# A helical minibinder against sarcosine oxidase subunit gamma

The target, sarcosine oxidase subunit gamma from an unclassified Azospirillum: MADTVHLMPPAGRIALRGRPDDRAFADAVAAVLGAAPPEPNVAVLGAVSLYWLQPTFWLVECALDEAEALTGRLRDTVGEHGTAVDVSDTRVTYALRGPDAVTLLNRGCSLDLHPRVFPVGRSALCAFAQLHALLVKTSDAPVFQLTIQRAAQRHFEEWLAAAQEG

The starting design, an 82-residue minibinder: ENYKDRMIEKYYYMAYYQWEDLVYDNEELKGLLEELKEILEKFKKLDDDDDPDEEAYAKLYNKFWEELIKFDKKFDEYFGFF

A model of the two together, with the target as the first chain:
């Protein structure tokens, strides 16, 4: 139980917005990131990851020291067809790993986490412990990543301590 | 063809099984979600037609997208992720 949740190192994060049915936007994103903006509830995982958040809104994740340059390339290439904004410092991510991860997550949210409906590569915004969060499954081990606002970190860690004791 | 059908199918799932829990305490978002659901149900009726009208489908898809953009903007303000 104590090894289930780990704060991940800081990462680069880019808020990417545009219309998914705009070919110029989709082509620009693919040219810079190597993948088109993912479809609803899909994550593209890699050295640069793309997470679907909303119909016209994705989160790009990369190495922290690459975020400024990648934001600039995205902004320049999408042009008037979208926006890219560096939001690296505004969020923190926790990894939840191993046999107790699903049980613990179920205490914080009502998402169905059964592998049949929440496979690797699933990206979902959710209400988690009364916080707004992004939940992504990255491995069948299992491993999940939960991203929250940095300002909510203390609230989440207090919730976590209580949830692991009860 | 397949892209639009796939998107409508995904948004049907989101409207009925994901977004309701996220917006239940905001009357404006609930109203916008109900508008989306009404349009999504019209797609199911068109999909049941053996002789689908492509022009009607395209008009409905454009209407859905317009309403989706309204929902998306308000959801972003309410959800506050960024």
């Amino acid at each position: 139980m104590a090894d289930t949740v780990h704060l991940m190192p800081p990462a680069g994060r880019i808020a990417l917005r545009g219309r998914p049915d705009d070919r110029a936007f989709a082509d620009a994103v693919a040219a810079v990131l190597g993948a088109a903006p993912p479809e609803p509830n899909v994550a593209v995982l890699g050295a640069v990851s793309l997470y679907w958040l909303q119909p016209t809104f994705w989160l790009v994740e990369c190495a922290l020291d690459e975020a400024e340059a990648l934001t600039g390339r995205l902004r320049d290439t999408v042009g008037e067809h979208g926006t890219a904004v560096d939001v690296s410092d505004t969020r923190v991510t926790y990894a939840l790993r191993g046999p107790d991860a699903v049980t613990l997550l179920n205490r914080g949210c009502s998402l169905d986490l059964h592998p049949r409906v929440f496979p690797v590569g699933r990206s979902a915004l959710c209400a988690f412990a009364q916080l707004h969060a992004l939940l992504v499954k990255t491995s069948d081990a299992p491993v999940f990543q939960l991203t929250i606002q940095r300002a909510a970190q203390r609230h989440f860690e207090e919730w976590l301590a209580a949830a692991q004791e009860g | 063809e397949n892209y639009k059908d796939r998107m409508i199918e995904k948004y049907y799932y989101m409207a009925y099984y994901q977004w309701e829990d996220l917006v239940y305490d905001n009357e404006e978002l609930k109203g916008l979600l109900e508008e989306l659901k009404e349009i999504l149900e019209k797609f199911k009726k068109l999909d049941d037609d053996d002789d689908p009208d492509e022009e009607a489908y395209a008009k409905l898809y454009n209407k859905f997208w317009e309403e989706l953009i309204k929902f998306d903007k308000k959801f972003d303000e309410y959800f506050g992720f960024f």

The site is a surface of target strands and loops, with nonpolar residues such as Trp52, Pro55 and Leu125 among charged ones such as Arg19 and Glu39. The binder meets it mainly with helix 1, helix 3 and a C-terminal tail. All structures and binding effects here come from computation, not measurement.

## Helix 3 and the loops at target Pro20 and Pro55

The first step is W65F/D72A. Binder Trp65 lies against target Pro20 and Asp21, while binder Asp72 hydrogen-bonds to target Gln54 and Thr56 beside Pro55. As far as predicted binding goes, the pair is beneficial, and it becomes the working design. Phe65 keeps the same neighbors, and Ala72 rests on Pro55 with a backbone hydrogen bond to Gln54. Alanine may spare the cost of burying a charge, though neither edit is tested alone.

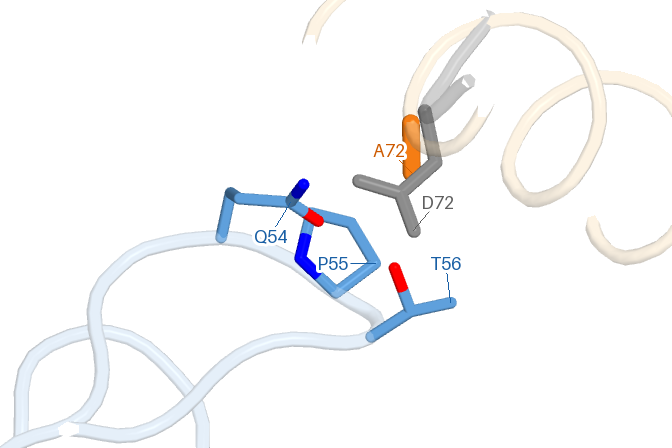
D72A beside target Gln54, Pro55 and Thr56, with the old side chain gray, the new one orange and target residues blue. Only one of the repeated predictions is pictured each time, with dashes for its possible hydrogen bonds; only those that persist from model to model count as bonds in the text.

E66D shortens binder Glu66, which forms a salt bridge with target Arg19 near Asp21. The predicted result is a large setback, and Glu66 stays. Aspartate makes no lasting contact with the target. It has the same charge but one methylene less, and probably cannot reach the arginine.

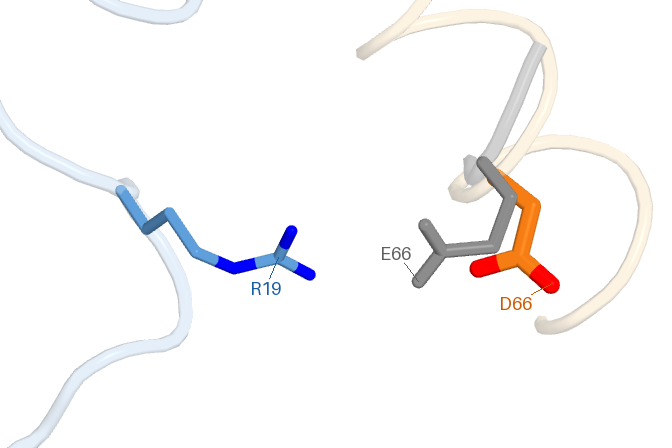
E66D with target Arg19.

F65Y/F79M alters binder Phe65, against target Pro20 and Asp21, and binder Phe79, against target His132. The modelled effect on binding is unfavorable, so both phenylalanines remain. Tyr65 adds hydrogen bonds to Asp21 and Met79 touches target Leu125 as well as His132, but binder Ile69 loses its packing. New hydrogen bonds may not repay the water they displace, although either edit could be responsible.

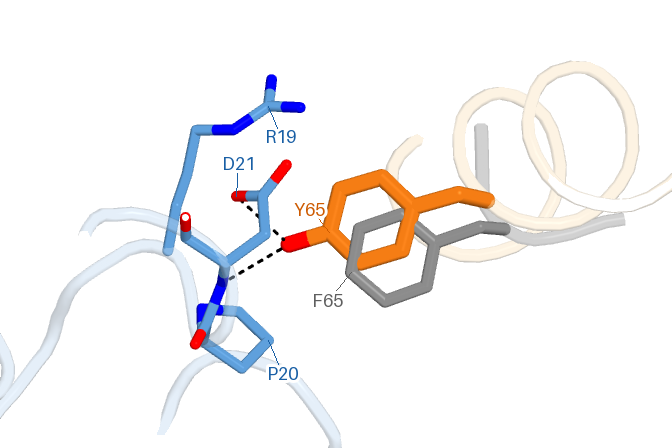
F65Y with target Arg19, Pro20 and Asp21.

I69V trims binder Ile69, which spans target Pro20 and Thr56. For predicted binding, the edit is detrimental and is dropped. Valine touches only Thr56, suggesting that the extra carbon helps bridge the two loops in this design.

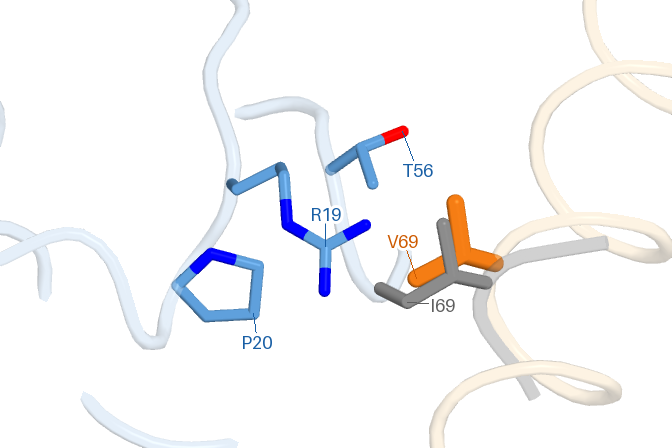
I69V with target Arg19, Pro20 and Thr56.

F43I/A72G changes binder Phe43, in helix 2 away from the interface, and binder Ala72, against target Gln54 and Pro55. In sum, the prediction is a large setback, and the pair is discarded. Ile43 also stays clear of the target, and Gly72 only grazes Gln54. Glycine removes a packing methyl and tends to weaken helices, but F43I might also disturb the binder's fold.

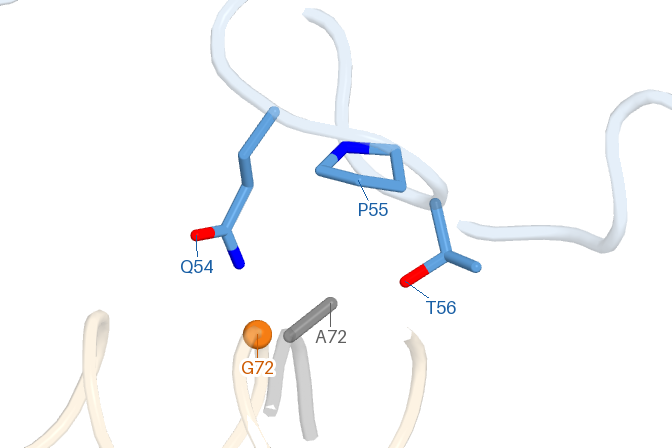
A72G with target Gln54, Pro55 and Thr56.

## The N-terminal side, from target Glu39 to Trp52

R6Q removes the charge of binder Arg6, which pairs with target Glu39. The computed effect is unfavorable, and arginine is kept. Gln6 finds no regular partner, so the lost salt bridge is the likely cost.

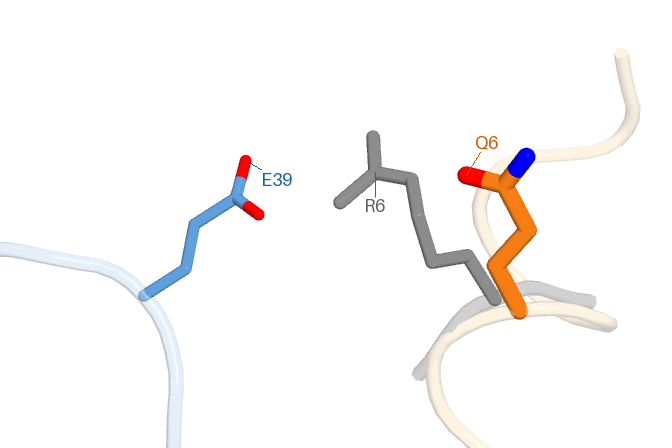
R6Q with target Glu39.

W19F shrinks binder Trp19, which leans on target Pro55. As far as modelled binding goes, the edit is beneficial, and it joins the working design. Phe19 contacts target Trp52 and Gln54 as well as Pro55, and binder Tyr13 now reaches target Asn41 and Phe118. The smaller ring apparently lets helix 1 settle differently, a gain that outweighs losing the Arg6 salt bridge.

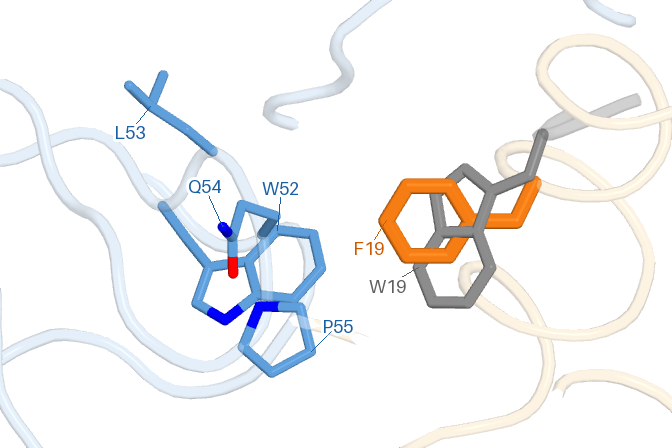
W19F with target Trp52, Leu53, Gln54 and Pro55.

## Helix 3 and the tail against the target's strands

I69V/F82M edits binder Ile69, now against target Arg19 and Pro20, and binder Phe82, nestled among target residues including Leu53, Arg91, Leu125 and Leu134. The predicted change is neutral, and the working design stands. Val69 keeps Arg19, while Met82 retains just a backbone hydrogen bond to Arg91. The contacts do not explain why so much lost packing costs so little.

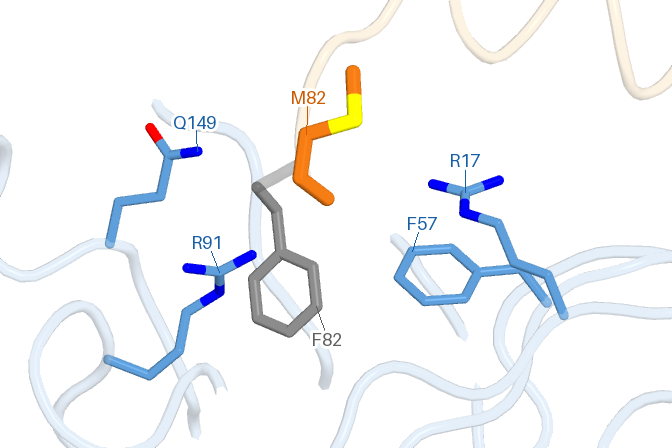
F82M with target Arg17, Phe57, Arg91 and Gln149, the old binder overlaid on the new pose.

L68H replaces binder Leu68, which covers target Pro55. The modelled effect is strongly unfavorable, so leucine stays. His68 hydrogen-bonds to target Gln54 and Thr56, but the binder shifts and its Tyr13 leaves target Asn41 and Phe118. The polar ring seems to gain its partners at the expense of the wider fit.

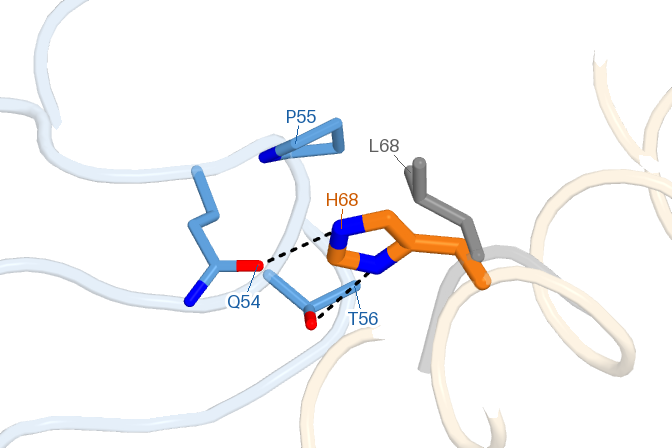
L68H with target Gln54, Pro55 and Thr56, the old binder overlaid on the new pose.

F81T removes the ring of binder Phe81, which lies against target Phe57, Val87 and Arg91. For predicted binding, the edit is neutral and is not adopted. Thr81 merely brushes target His132 and Gln149, so this ring appears to contribute less than its contacts imply.

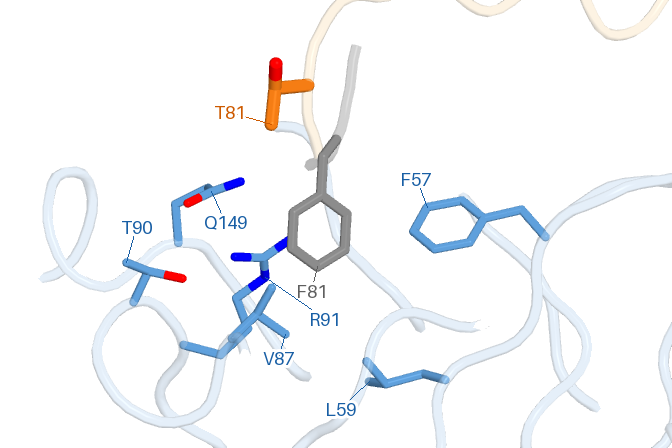
F81T with target Phe57, Val87, Arg91 and Gln149.

## Both flanks: target Glu39 and Pro40, Leu125 and His132

Y11L/F79S changes binder Tyr11, on target Pro40, and binder Phe79, on target Leu125 and His132. The computed result is a large setback, and neither edit is kept. Leu11 still meets Pro40, whereas Ser79 offers only a hydrogen bond to His132. Uncovering Leu125 is a plausible cost, though the edits cannot be separated.

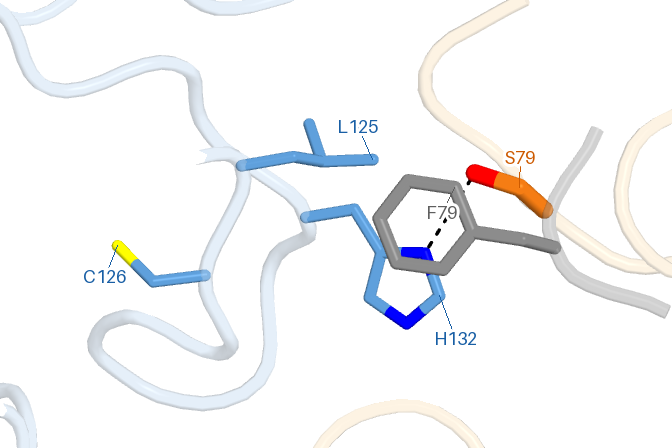
F79S with target Leu125, Cys126 and His132.

K10F puts a ring in place of binder Lys10, which lies along target Glu39. The predicted effect is unfavorable, and lysine remains. Phe10 touches target Glu39, Pro40 and Val42, but binder Tyr13 loses target Phe118. A positive, flexible side chain probably suits this acidic spot better than added nonpolar surface.

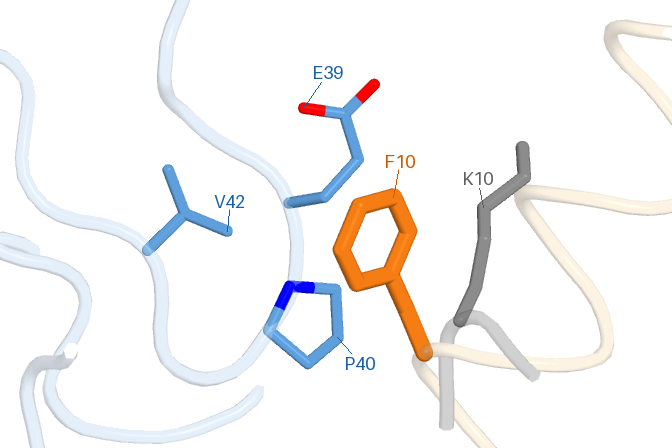
K10F with target Glu39, Pro40 and Val42.

K10V/F82M revisits binder Lys10, beside target Glu39, and binder Phe82, among the target's strands. As far as predicted binding goes, the pair is highly detrimental and is set aside. Val10 contacts Glu39 and Pro40, while Met82 only skims target Phe57, Arg91 and Gln149. Since F82M was tolerated alongside I69V, suspicion falls on losing the lysine, although the two edits may compound each other.

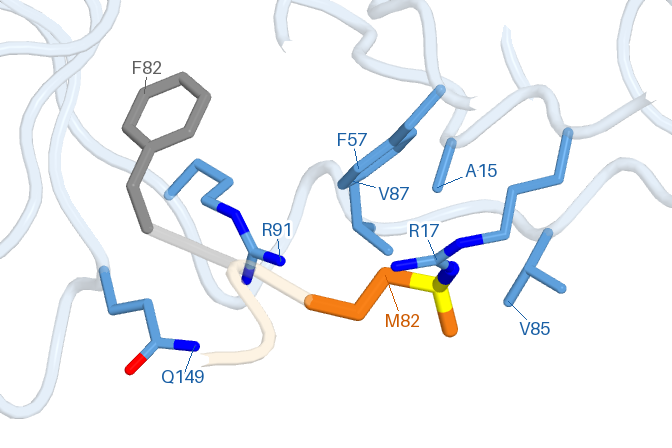
F82M with target Phe57, Arg91 and Gln149, the old binder overlaid on the new pose.

F81W/F82W enlarges the binder's tail rings, which flank target Arg91, with Phe81 toward target Val87 and Phe82 toward target Leu134. The prediction is a neutral change, and the phenylalanines stay. Trp81 reaches target Ala15, and Trp82 keeps much of the old packing while hydrogen-bonding to the backbone of target His132. There seems to be room for bulk here, but no reward for it.

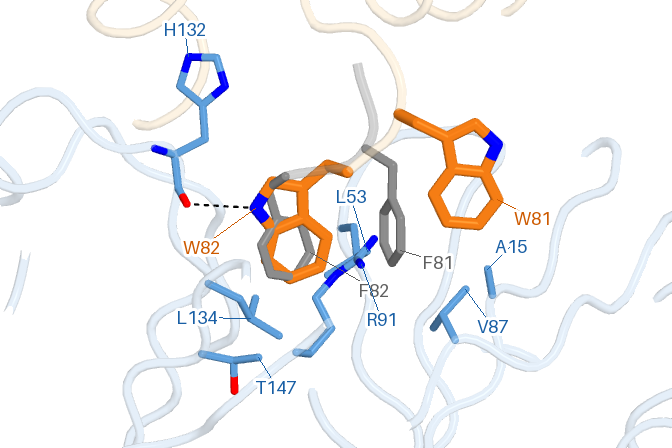
F81W/F82W with target Ala15, Leu53, Val87, Arg91, His132, Leu134 and Thr147.

Y11R/F75Y alters binder Tyr11, on target Pro40, and binder Phe75, on target Gln54. The modelled effect is strongly unfavorable, and the pair is dropped. Arg11 forms a salt bridge with target Glu39 but leaves Pro40, and Tyr75 has only glancing contact with target Leu125 and His132. The new charge pair apparently cannot offset the packing lost at one or both positions.

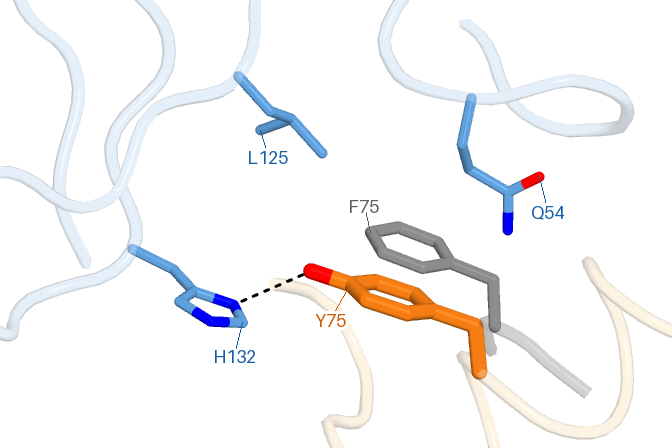
F75Y with target Gln54, Leu125 and His132.

## The nonpolar contacts at target Trp52 and Pro20

M14D/I69D introduces acids at binder Met14, which rests on target Trp52 and makes a backbone hydrogen bond to Asn41, and binder Ile69, against target Arg19 and Pro20. For predicted binding, the pair is highly detrimental and is not kept. The binder shifts, Asp14 touches target Pro40 instead, and Asp69 loses hold of the target. Short, charged side chains are probably poor substitutes for nonpolar packing, though each edit's share is unknown.

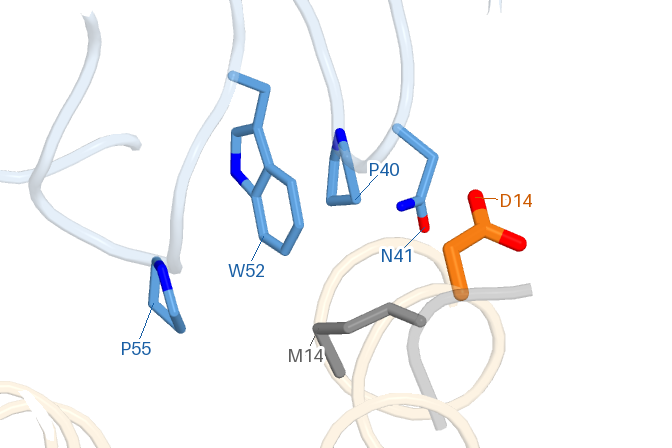
M14D with target Pro40, Asn41, Trp52 and Pro55.

## What the target asks of a binder

The best design carries W19F/W65F/D72A. It is predicted to bind far better than the start, with a confidently modelled interface.

Its sequence: ENYKDRMIEKYYYMAYYQFEDLVYDNEELKGLLEELKEILEKFKKLDDDDDPDEEAYAKLYNKFFEELIKFAKKFDEYFGFF

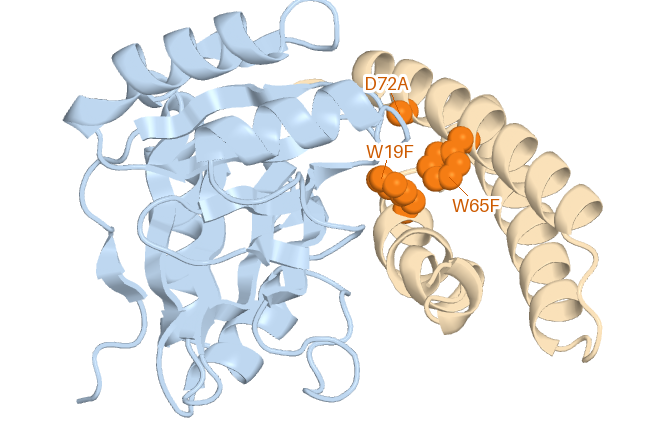
The final complex, with the target pale blue, the binder pale orange and side chains that differ from the start as orange spheres.

The predictions favor a nonpolar cover for the target's Trp52 to Pro55 stretch, supplied by binder Met14, Phe19, Leu68 and Ala72. Single edits support phenylalanine over tryptophan at 19 and leucine over histidine at 68. Paired edits give weaker support to binder Phe65 at target Pro20, Tyr11 at Pro40, Phe75 at Gln54 and Phe79 at Leu125 and His132. Binder position 69 does best with isoleucine, though valine is tolerated in one combination.

At the edges, the predictions favor complementary charge with enough reach: binder Glu66 for target Arg19, and binder Lys10 and, at least before W19F, Arg6 for target Glu39. The tail is more forgiving despite its extensive contacts, especially at binder position 81.

The changes to avoid are those that shorten or remove these charges, or trade central packing for polar groups. An added hydrogen bond or salt bridge is not in itself enough to improve predicted binding.